The target is thioredoxin from Sinobacterium caligoides: MQESLPAYQKDLAVILEHIDRRDSFVLNIVADWCTDCTERQAPLMAGFVERLNDESILTVQLLAQHEKNEYLSPEHCSFVAKLGGHGFPRTVAFINGIADSESYVEVVEEHTMKKLADKFIQKLRAN

The starting nanobody, numbered sequentially along its chain, is: QVQLQESGGGLVQAGGSLRLSCAVSGITFSESIMYWYRQAPGKQRELVAIIYPKGRTSYADSAKGRFTISRDNTKNTVYLQMDNLKPEDTAVYYCNALLDFRRYWGQGTQVTVSS

All structures and binding outcomes here are computed, not measured.

The first design mutates the nanobody from P to V at position 53 in CDR2 and from F to D at position 101 in CDR3. P53 rests on target S73, while F101 packs against target L16, E75, S78 and F79. The result is a large predicted loss, with no reliable pose. Placing a carboxylate among hydrophobic residues and beside E75 is a likely cause, though neither mutation is tested alone.

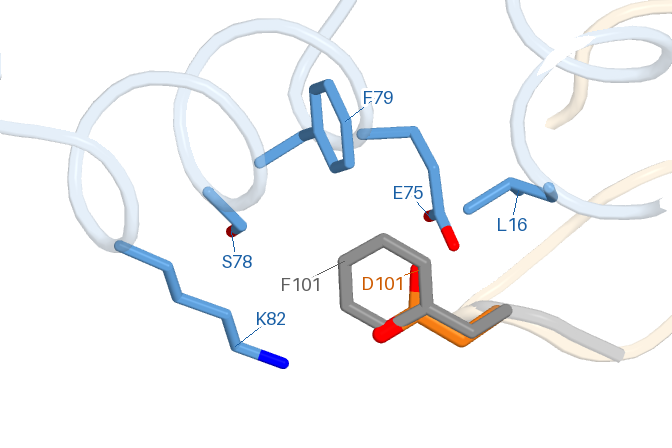
F to D at position 101, overlaid on the earlier pose near target L16, E75 and F79, with the old side chain gray, the new one orange and target residues blue. Only one of the repeated predictions is pictured each time, with dashes for its possible hydrogen bonds; some don't hold up in repeat predictions, and the text doesn't count them.

The starting sequence remains the baseline, and the next design changes R to K at position 56 in CDR2. R56 forms a salt bridge with target D32 and both hydrogen-bonds to and packs against target H66. Computed binding goes down sharply, and the nanobody cannot be placed with confidence. Positive charge alone seems insufficient, perhaps because lysine lacks arginine's flat guanidinium group.

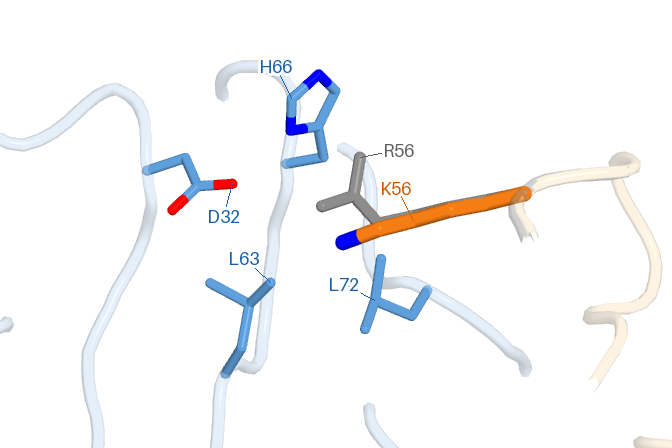
R to K at position 56, overlaid on the earlier pose near target D32, H66 and L72.

The third design combines R to K at position 56 with P to S at position 53, replacing the proline against target S73. The pair is expected to hurt greatly. S53 keeps that contact and hydrogen-bonds to the backbone of target L72, while K56 lies against target L63, H66 and L72. However, the pose shifts, and the salt bridges from binder positions 56 and 54 to target D32 and E70 disappear. Serine apparently cannot compensate for the lysine.

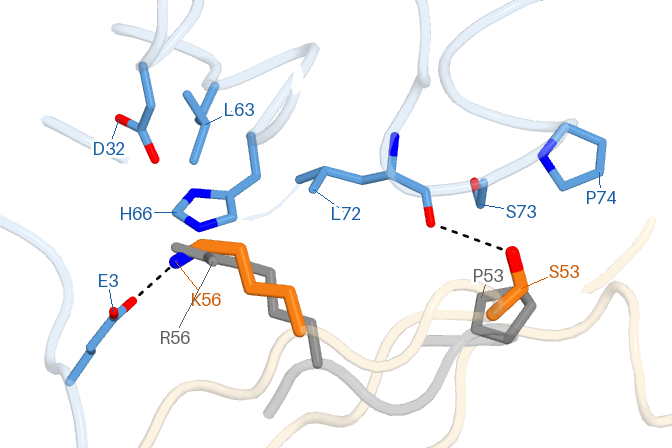
R to K at position 56 and P to S at position 53, with target D32, H66, L72 and S73.

Next come Y to R at position 35 in CDR1 and R to I at position 103 in CDR3. Y35 hydrogen-bonds to target D11 and packs against D11 and A13; R103 forms a salt bridge with target E17. Computed binding falls steeply, leaving no dependable pose. Removing the charge that pairs with E17 may contribute, but so may the new arginine.

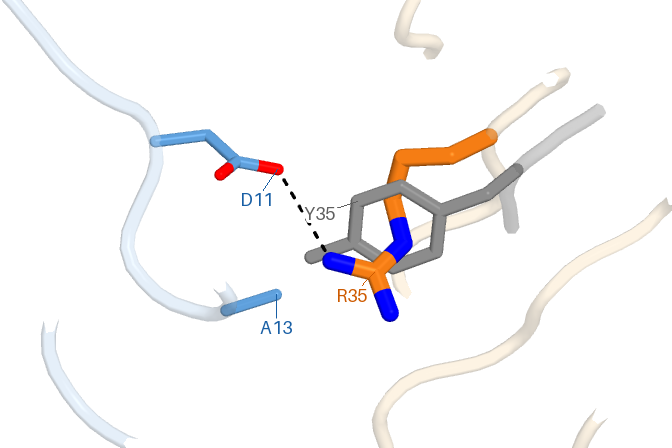
Y to R at position 35, with target D11 and A13.

Another design changes Y to L at position 35, removing the ring beside target D11 and A13, and Y to F at position 59, a CDR2 site without consistent target contact. This is a predicted gain, and both mutations enter the baseline. L35 only grazes target A13, but binder Y37 and S58 gain hydrogen bonds to target E17 and D11, respectively. Binder R56 now leans on target L72, giving up its D32 salt bridge and H66 packing. A smaller residue at 35 may let the surfaces settle differently, although the two mutations cannot be credited separately.

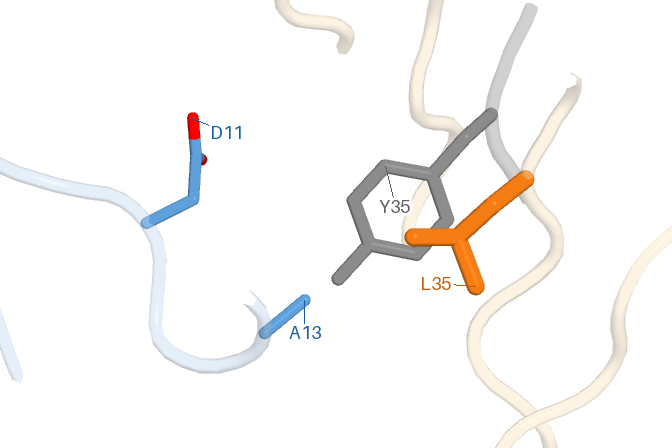
Y to L at position 35, with target D11 and A13.

On this baseline, I to Y at position 33 replaces a CDR1 residue that touches target S73. The mutation is expected to reduce affinity substantially. No trustworthy pose emerges, but the ring may simply be too large for the space isoleucine fills.

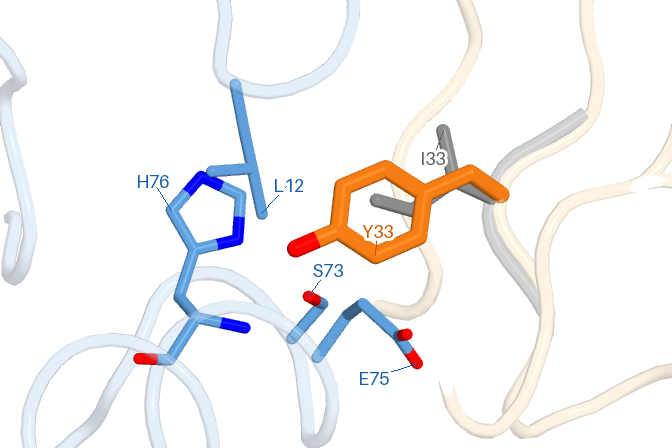
I to Y at position 33, overlaid on the earlier pose near target S73, E75 and H76.

The seventh design changes R to V at position 103. In the baseline, this arginine pairs with target E17 and also hydrogen-bonds to the backbone of target A13. The predicted loss is large, and the binding mode becomes uncertain. Short, nonpolar valine can make neither interaction, which suggests that arginine's reach and polar tip matter.

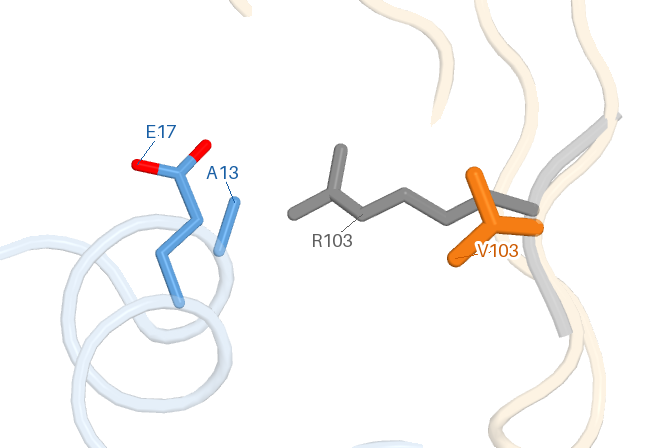
R to V at position 103, overlaid on the earlier pose near target A13 and E17.

Two CDR2 mutations follow: R to Q at position 56, which contacts target L72, and S to G at position 58, which hydrogen-bonds to target D11. Together they are expected to hurt badly, and no clear pose is found. Glycine removes the hydroxyl and may loosen the backbone, while glutamine offers less packing surface. Either could be responsible.

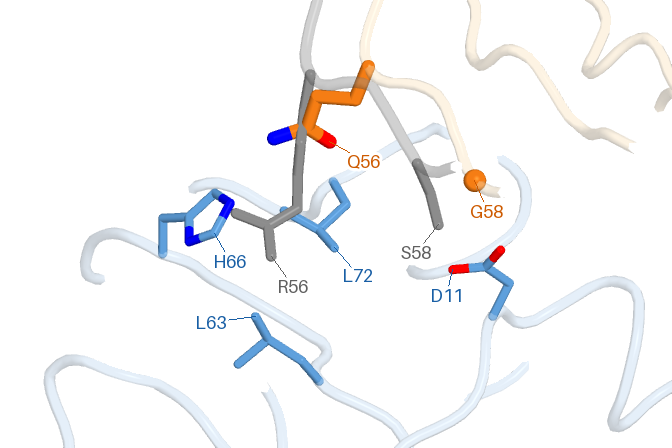
R to Q at position 56 and S to G at position 58, with target D11, H66 and L72.

The ninth design changes Y to R at position 52 in CDR2 and L to R at position 99 in CDR3. Y52 hydrogen-bonds to target D11 and lies against H76, whereas L99 only brushes target E75. Computed binding drops far below the baseline, without a convincing pose. Nearby acidic residues do not guarantee that arginine fits, and losing the tyrosine ring may outweigh any attraction.

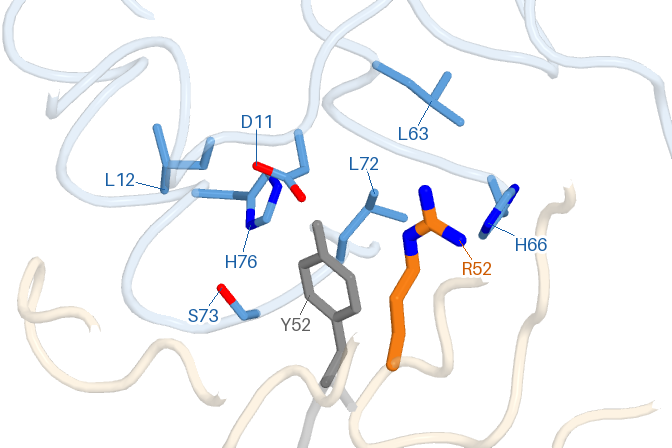
Y to R at position 52, with target D11, L72 and H76.

The next design pairs Y to F at position 52 with R to S at position 103, altering residues that bond to target D11 and to target A13 and E17, respectively. A large predicted loss follows, with the nanobody's placement unresolved. Phenylalanine keeps the ring but lacks the hydroxyl, and serine cannot form a salt bridge. Since replacing R103 with valine is already costly, this design does not establish how much the Y52 hydroxyl matters.

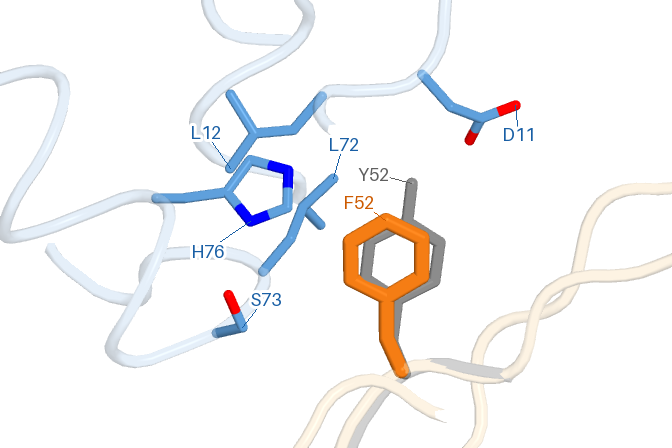
Y to F at position 52, overlaid on the earlier pose near target D11 and H76.

The eleventh design changes R to Y at position 56, where arginine rests on target L72. This is expected to enhance affinity, and Y56 joins the baseline. The tyrosine packs against both H66 and L72 of the target. With the D32 salt bridge already absent, a broad, flat side chain seems to suit this patch, consistent with the earlier losses involving lysine and glutamine.

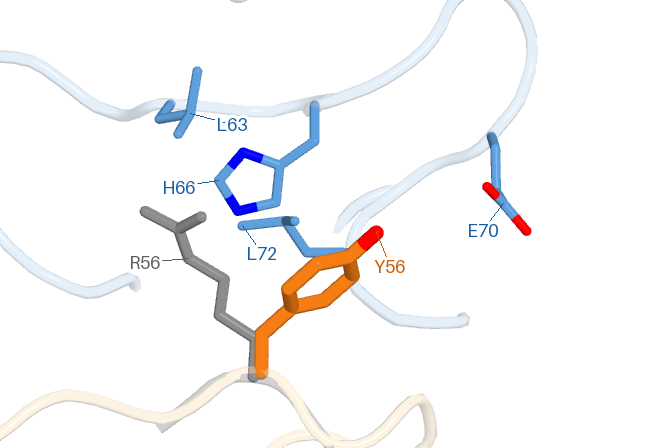
R to Y at position 56, with target H66 and L72.

Nearby in CDR2, K to Y at position 54 replaces a lysine that packs against target E70 and forms a salt bridge with it. Computed binding goes down heavily, and the model gives no reliable arrangement. Neutral tyrosine cannot preserve the charge pair, which is probably this position's main contribution.

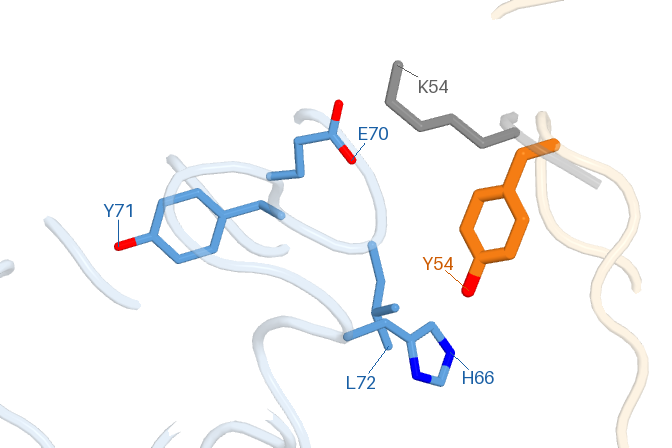
K to Y at position 54, with target E70, Y71 and L72.

Changing Y to T at position 56 replaces the ring lying on target H66 and L72. This is expected to hurt considerably, and the pose is no longer well defined. Threonine is probably too short to span both residues, supporting the idea that this site needs a broad surface.

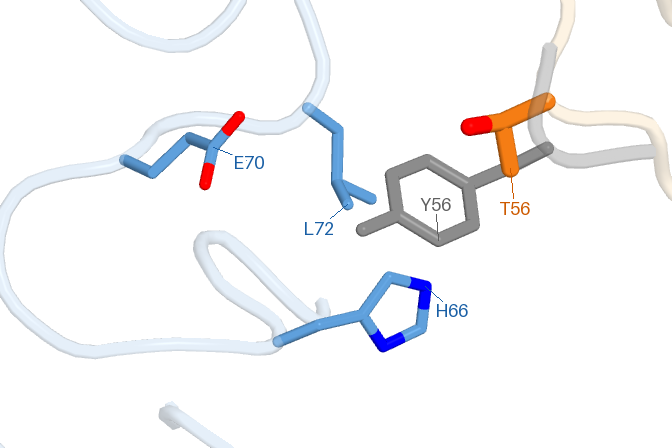
Y to T at position 56, with target H66, E70 and L72.

In CDR3, L to I at position 98 reshapes a side chain that contacts target A13, L16 and E75. The result is a predicted loss, though less severe than the other losses. I98 keeps those partners, but binder F101 loses its packing against target L16. Branching closer to the backbone may disturb how the neighboring hydrophobic residues fit together.

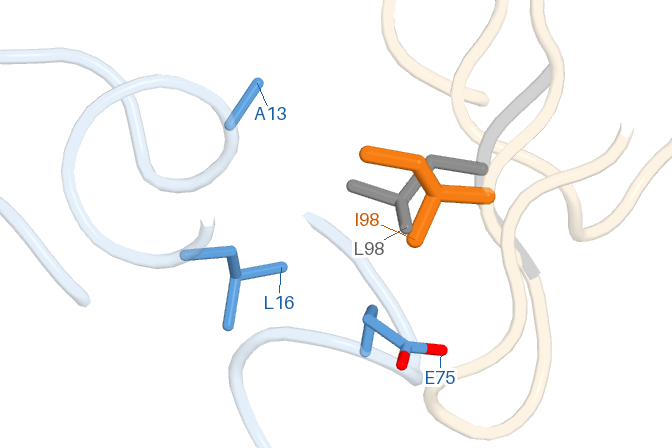
L to I at position 98, with target A13, L16 and E75.

Another design changes S to K at position 58, where serine hydrogen-bonds to target D11. The mutation is expected to reduce affinity greatly, and no credible pose results. Although lysine could pair with aspartate in principle, it is probably too long for a gap that serine already bridges.

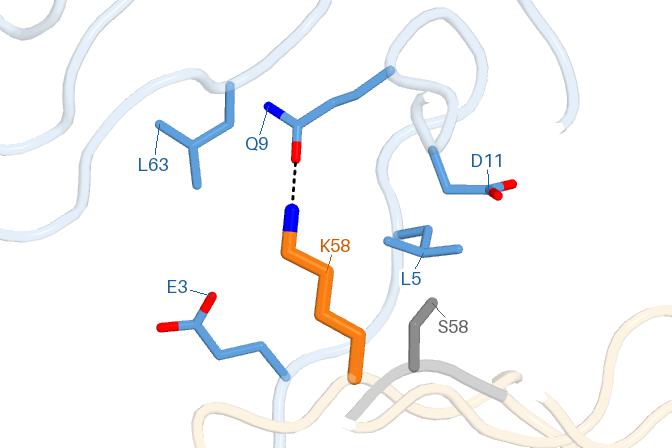
S to K at position 58, with target Q9, D11 and L63.

The best design overall carries Y to L at position 35, R to Y at position 56 and Y to F at position 59. It has a confidently modelled interface and shows a large predicted gain over the start.

Its sequence is: QVQLQESGGGLVQAGGSLRLSCAVSGITFSESIMLWYRQAPGKQRELVAIIYPKGYTSFADSAKGRFTISRDNTKNTVYLQMDNLKPEDTAVYYCNALLDFRRYWGQGTQVTVSS

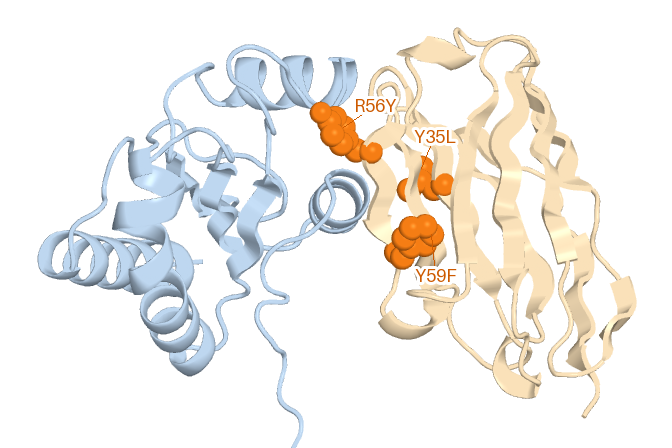
The final complex, with the target pale blue, the binder pale orange and the side chains that differ from the start as orange spheres.

Against this target, the predictions favor a binder that combines close packing with well-placed partners for acidic residues. Binder L98 and F101 supply a leucine and an aromatic ring against the target helices around L16, E75 and F79. Position 56 favors a broad ring over target H66 and L72, while position 33 favors isoleucine over bulkier tyrosine beside target S73. Long, positive side chains at 54 and 103 pair with target E70 and E17. Binder Y52 and S58 hydrogen-bond to target D11, and framework Y37 to target E17, with the S58 and Y37 bonds appearing when L35 and F59 arrive together.

The predictions argue against removing either salt bridge, putting lysine or threonine at 56, crowding positions 33 and 58, or shifting the branch point at 98. Less certainly, because the evidence comes from paired mutations, they also disfavor charged replacements at 35, 52 and 101.